Client: What chemical problem does this site pose? The target is a winged helix-turn-helix transcriptional regulator from Streptomyces.

Target sequence: MTPPPPRIAGADEAAGPESTPPVGCGPPAHRTPPHQGRRTATPLAARPTPVPLTADADLIAAFEVLGRKWTGIILHALATRPARYGELGTAIERISTKMLADRLRELVEAGPVTHDHPLPPGPATYTLTDDGRALLPALEQIRSWSQHRTTSSR

Starting 65-residue minibinder: SKEEYLRLLREYMRRFERYGDRGSEIYRAMRDEYEYVEAHIDDLSEEQLRRTVRFFEKAVREVEQ

A model of the two together, with the target as the first chain:
């Protein structure tokens, strides 16, 4: 069921004409390039306008979840198996207990993680949902990028 | 010597109680871990027990700062 969040970035066609293919500009260039100084009247020779930069809405939404410190690391740790709070805290040595609690609450509210309470007083565990598991290939790509940077830097 | 780990965890909980909030999610997690260790002490490895101690130590350090 779910979605690739399909933001259409691959526009179907840019055949939208910028009006200026450099098709030989105002004077038919087959004859001579004009050296007439000001090229204010040569629209066909105008340089194409650079493609506009845009910020992708789906990536913005994704990084509202992933952009907080420790979030990707927590998700990746939970890929191994469900875990109790204390197990996550020891596995991620540098996270403070307060920061871990805040991130887990945020991840449960956003959906990638669920918080299972079997029965009080049994310990709660955190588990990736299907939504959270769908992020793992992206996290693996990020891990691989980091690994190659370290190996390549000599 | 596994009983010594339980005593150490209890002592960390006592230290947390002096400076921390007993109603906090962190304290609840410490109590849950203590109860888990107590119930499974014979099945836990020494490395798992050391990990629990590290969690308690981290939590106490944060409230004593």

Consultant: The site spans helices, strands and loops, mixing charged side chains with tyrosines, threonines and exposed backbone. A binder has to cover that surface while compensating polar groups for the water they lose. Every structure here is a computed model, and every binding outcome a prediction drawn from it.

Client: Take the binder's Glu3→Arg. Glu3, in the first helix, has no lasting contact with the target.

Consultant: Predicted affinity is lower, so the starting sequence remains the working design. Arg3 makes no lasting contact either, and although binder Phe55 gains the target's Gly89, the contacts don't explain the decline.

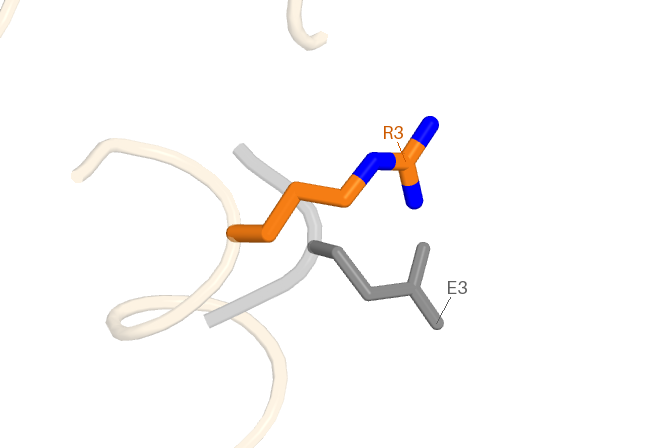
Glu3→Arg has no target residue near enough to draw; close-ups show the old side chain gray, the new one orange and target residues blue. Only one of the repeated predictions is pictured each time, with dashes for its possible hydrogen bonds; the text counts only contacts that most of the models share.

Client: What about Leu44→Phe? That binder loop residue has no steady contact either.

Consultant: Predicted affinity increases greatly, and Phe44 enters the working design. The ring only grazes target Arg84. Elsewhere, binder Ile26 gains target Ala101 and Phe55 gains Gly89 and Thr90, while binder Glu33 and Lys58 lose some contacts. The benefit may be indirect, with the larger side chain adjusting how the helices sit.

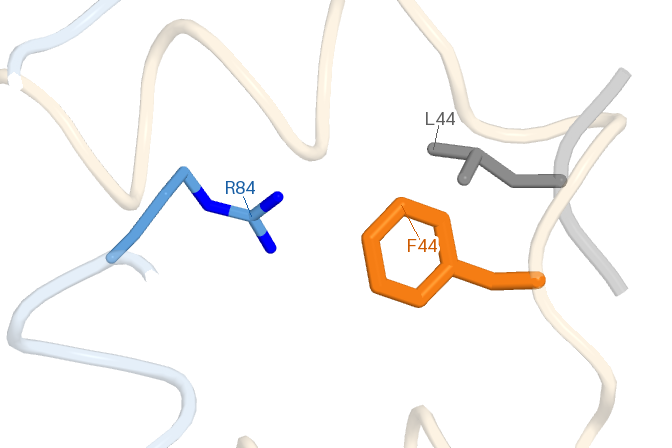
Leu44→Phe is shown with target Arg84.

Client: In the binder's second helix, Glu25 forms a salt bridge with target Arg105. What does Glu25→Asp do?

Consultant: It is predicted to be harmless but no help, so Glu25 stays. The shorter aspartate makes no steady contact, which suggests the bridge contributes little. Exposed ion pairs often gain little over being surrounded by water.

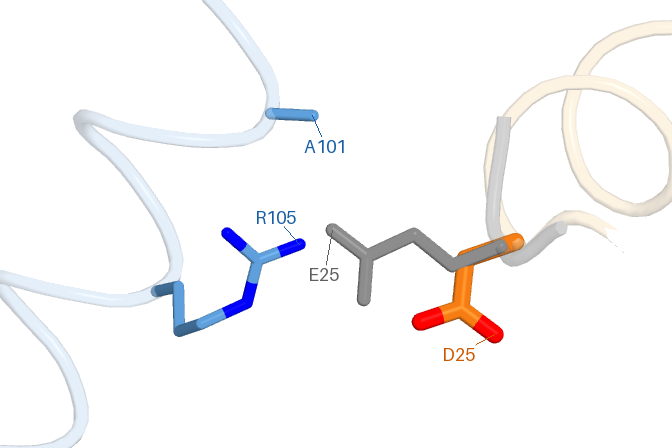
Glu25→Asp is shown with target Ala101 and Arg105.

Client: And Arg51→Lys, in the third helix, where the arginine brushes target Thr90?

Consultant: Predicted affinity is about the same, and Arg51 is kept. Lysine rests against Thr90. Both side chains are long, flexible and positive, which probably makes them interchangeable here.

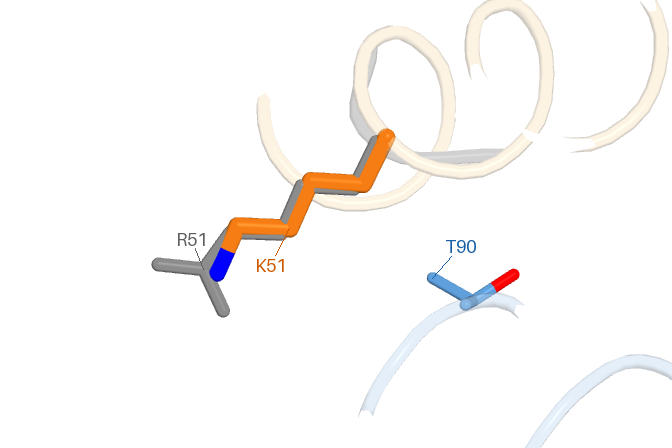
Arg51→Lys is shown with target Thr90.

Client: Tyr36, in the second helix, lies against the target's Arg84 and Pro123. How does Tyr36→Trp fare?

Consultant: The predicted effect is neutral, so tyrosine remains. Tryptophan meets the same partners. Either aromatic face can lie against arginine and proline, and the extra area apparently adds nothing.

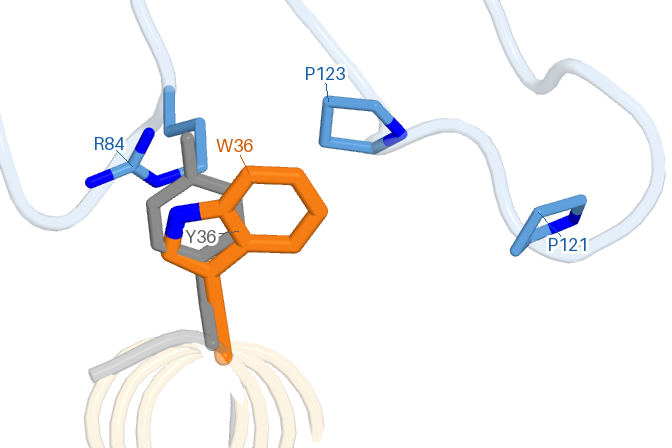
Tyr36→Trp is shown with target Arg84, Pro121 and Pro123.

Client: What of Phe55→Ile? This third-helix ring touches the target's Tyr85, Gly86, Gly89, Thr90 and Thr97.

Consultant: That variant is less likely to bind, by the model, and Phe55 stays. Isoleucine reaches only Gly89. Other contacts shift both ways, with binder Ile26 losing Ala101 and Glu25 settling against Arg105. Glycines leave the target's helix backbone accessible, and a broad ring probably covers it better, which seems to matter in this design.

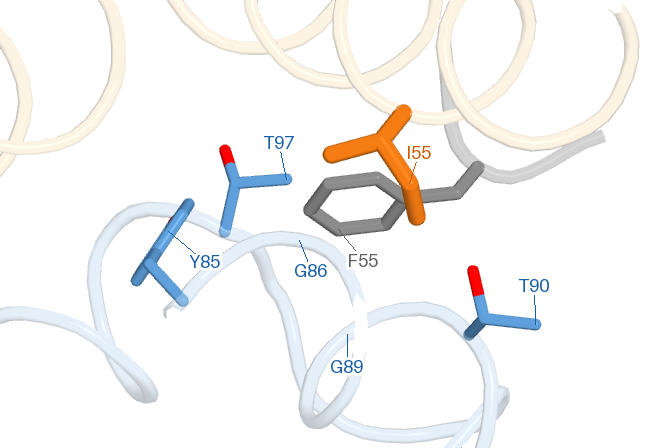
Phe55→Ile is shown with target Tyr85, Gly86, Gly89, Thr90 and Thr97.

Client: One turn along, binder Ala59 just reaches target Thr97. What happens with Ala59→Gln?

Consultant: The predicted effect is strongly negative, and alanine is retained. The model cannot place the binder with confidence, so there are no new contacts to interpret. The space beside Thr97 may be too tight for a larger polar group.

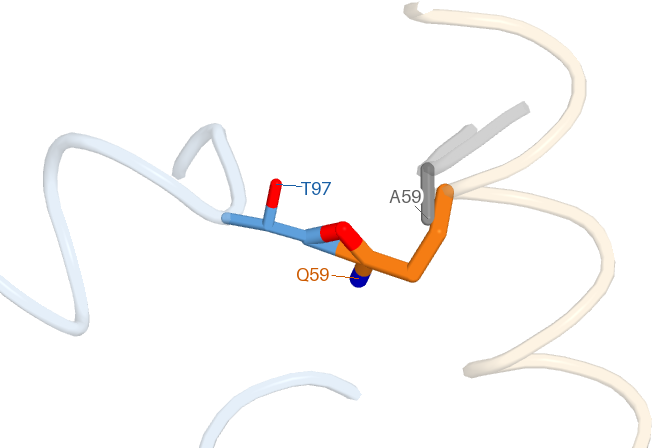
Ala59→Gln is shown with target Thr97.

Client: Met30, in the second helix, lightly touches target Tyr85. How about Met30→Glu?

Consultant: Predicted affinity decreases, so Met30 stays. Glutamate hydrogen-bonds to Tyr85, but binder Ile26 loses Ala101 and Phe55 loses Thr90. Stripping water from a carboxylate beside that nonpolar contact area may cost more than the bond returns.

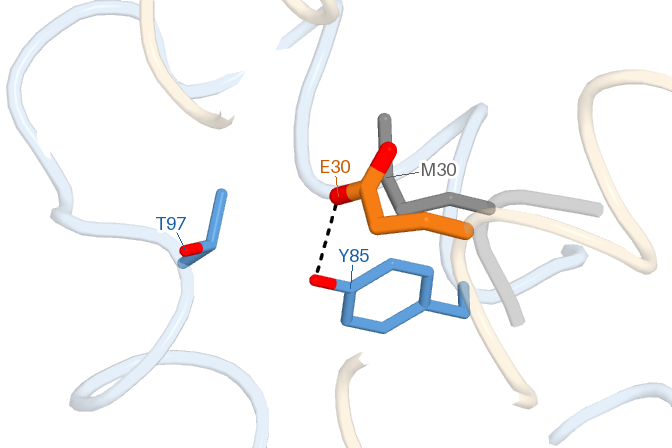
Met30→Glu is shown with target Tyr85 and Thr97.

Client: Back at Arg51, with its light touch on target Thr90, what does Arg51→His do?

Consultant: Predicted affinity is much lower, and arginine stays. Histidine sits against Thr90, while binder Ile26 loses Ala101 and Glu33 loses Gly86. Lysine also meets Thr90 and is tolerated, so that contact can't explain the difference. Length, flexibility or positive charge may matter, since histidine is shorter, stiffer and mostly neutral.

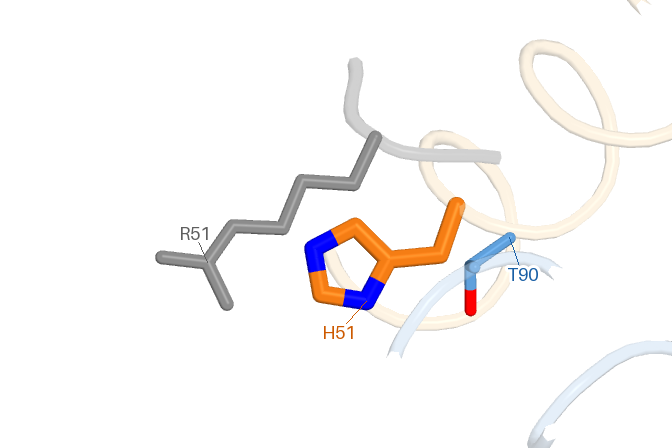
Arg51→His is shown with target Thr90.

Client: And Ala59→Asn, again replacing the methyl group that skims target Thr97?

Consultant: It is predicted to be very harmful, so Ala59 remains. Asparagine presses against Thr97 and hydrogen-bonds to it, yet binder Ile26 loses Ala101 and Phe55 loses Thr90. Together with the glutamine result, this suggests that a larger polar side chain here disturbs the surrounding fit.

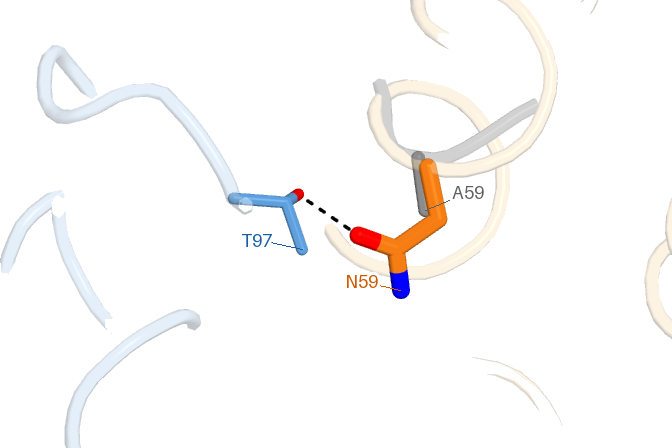
Ala59→Asn is shown with target Thr97.

Client: Ile26, in the second helix, contacts the target's Thr97, Lys98 and Ala101. What about Ile26→His?

Consultant: Predicted affinity is higher, and His26 joins Phe44 in the working design. Histidine keeps those contacts and adds hydrogen bonds to Thr97 and the backbone of Lys98. Binder Met30 settles against Tyr85, and Glu25 trades its salt bridge for close contact with Ala101 and Arg105. The ring probably suits this partly polar patch because it both fills space and offers nitrogens for bonding.

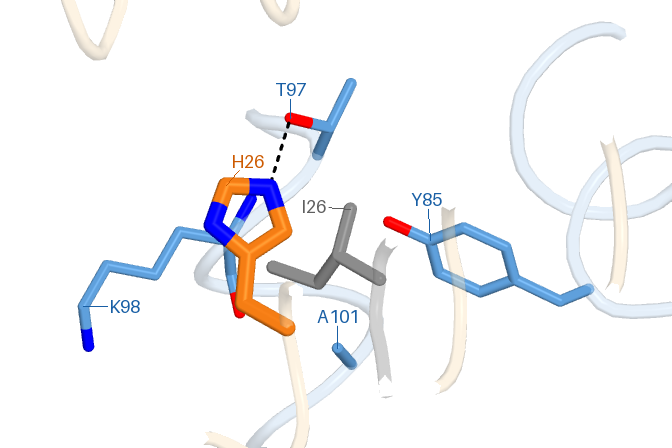
Ile26→His is shown with target Tyr85, Thr97, Lys98 and Ala101.

Client: Lys58, in the third helix, touches target Thr97 and hydrogen-bonds to the backbone of Glu93 and Ile95. What does Lys58→Arg change?

Consultant: Predicted affinity barely moves, so lysine is kept. Arginine bonds to the backbone of Gly89, Ile92 and Ile95 and leans on Glu93. The target's carbonyl oxygens here seem to accept either positively charged donor.

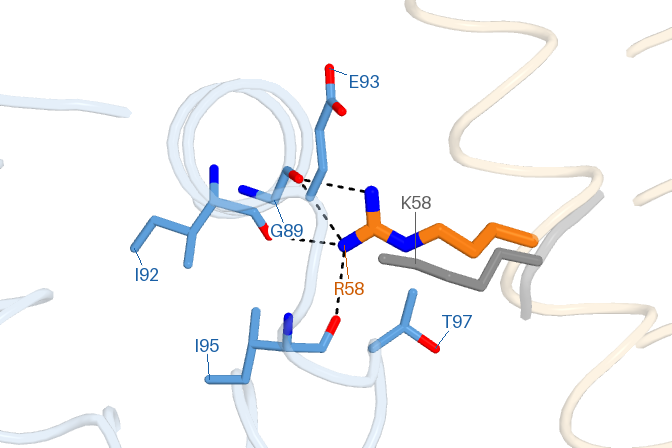
Lys58→Arg is shown with target Gly89, Ile92, Glu93, Ile95 and Thr97.

Client: Binder Glu25 now lies against target Ala101 and Arg105. How does Glu25→Asn do?

Consultant: The predicted effect is negligible, and Glu25 stays. Asparagine keeps both neighbors and hydrogen-bonds to target Asp102 and the Ala101 backbone, while binder His26 loses Ala101. The new bonds may simply replace bonds to water.

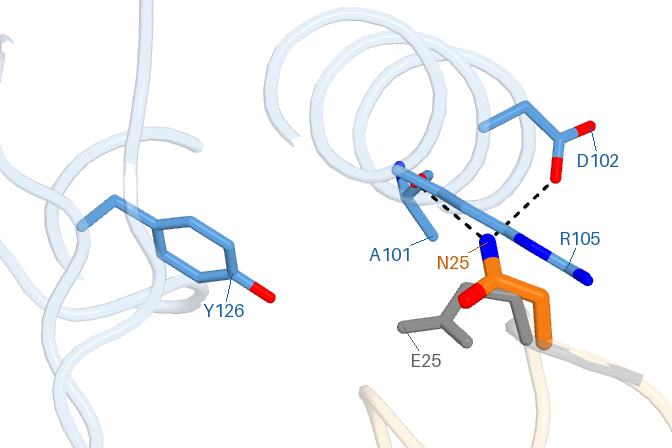
Glu25→Asn is shown with target Ala101, Asp102, Arg105 and Tyr126.

Client: And Glu25→Gln, starting from those same contacts with Ala101 and Arg105?

Consultant: The variant is about as likely to bind, by the model, and isn't adopted. Glutamine preserves the contacts and adds a hydrogen bond to target Tyr126. Taken with aspartate and asparagine, it suggests that neither negative charge nor exact length matters much here.

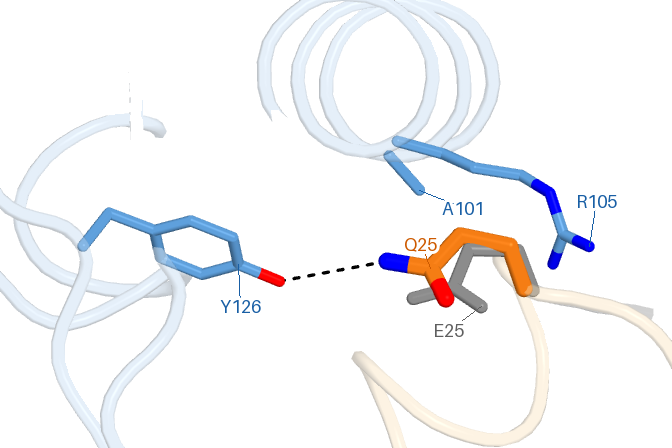
Glu25→Gln is shown with target Ala101, Arg105 and Tyr126.

Client: Arg28, also in the second helix, grazes the target's strand residues His115 and Tyr126. What about Arg28→Glu?

Consultant: Predicted affinity is essentially unchanged, so Arg28 remains. Glutamate finds no steady partner, and binder Glu25 loses Ala101. Tolerance of a charge reversal suggests a peripheral position facing mostly water.

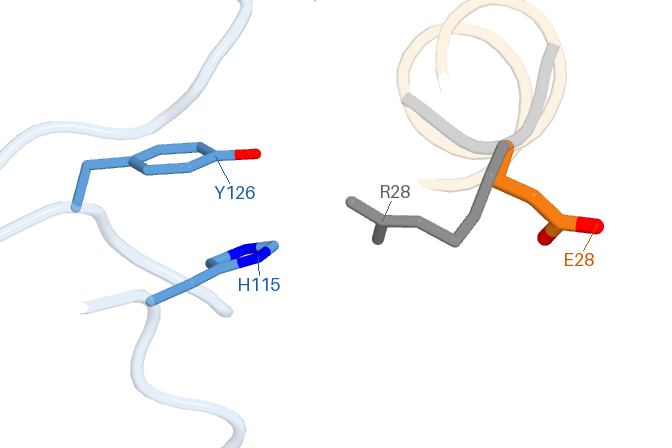
Arg28→Glu is shown with target His115 and Tyr126.

Client: What does Phe55→Ile do with His26 present? The ring still covers the target's Tyr85, Gly86, Gly89, Thr90 and Thr97.

Consultant: Here the predicted effect is about neutral, and Phe55 is retained. Isoleucine again reaches only Gly89, while binder Phe44 settles against Arg84 and His26 loses Ala101. The two Phe55→Ile variants differ only at position 26, so histidine's hydrogen bonds may reduce reliance on the ring.

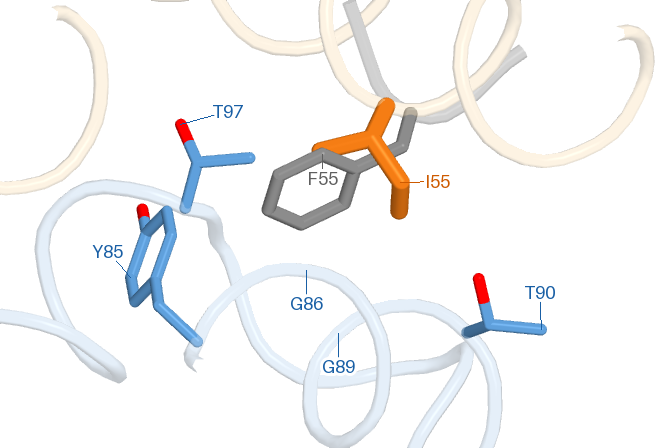
Phe55→Ile in the His26 design is shown with target Tyr85, Gly86, Gly89, Thr90 and Thr97.

Client: Which design comes out best overall?

Consultant: The one carrying Ile26→His/Leu44→Phe. Its predicted affinity is much higher than the starting design's, and its interface is modelled with confidence.

Final sequence: SKEEYLRLLREYMRRFERYGDRGSEHYRAMRDEYEYVEAHIDDFSEEQLRRTVRFFEKAVREVEQ

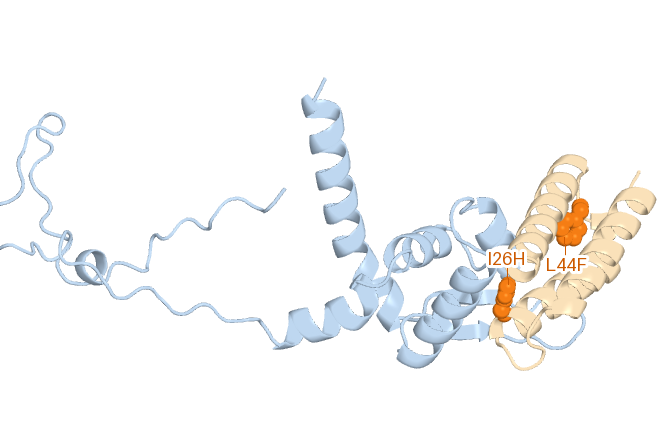
The whole final complex has the target in pale blue, the binder in pale orange and the side chains that differ from the start as orange spheres.

Client: So what does this target want from a binder?

Consultant: The predictions favor close packing and hydrogen bonding around target Thr97, supplied by the binder's second and third helices. They prefer histidine to isoleucine at 26, a small alanine at 59, and methionine to glutamate at 30, beside target Tyr85. Phenylalanine at 55 gives broad coverage, though it seems less necessary with His26. Phenylalanine at 44 brings the large predicted gain despite little direct contact.

Lysine or arginine serves at binder positions 51 and 58, and tyrosine or tryptophan at 36. Binder Glu33 pairs with target Arg84, and Glu62 bonds to Thr97 and the Lys98 backbone, though neither is varied. Positions 25 and 28 tolerate the polar replacements tried.

The predictions argue against amides at 59, histidine at 51, glutamate at 30 and, for unclear reasons, arginine at 3. An added hydrogen bond appears to help only when the surrounding fit survives.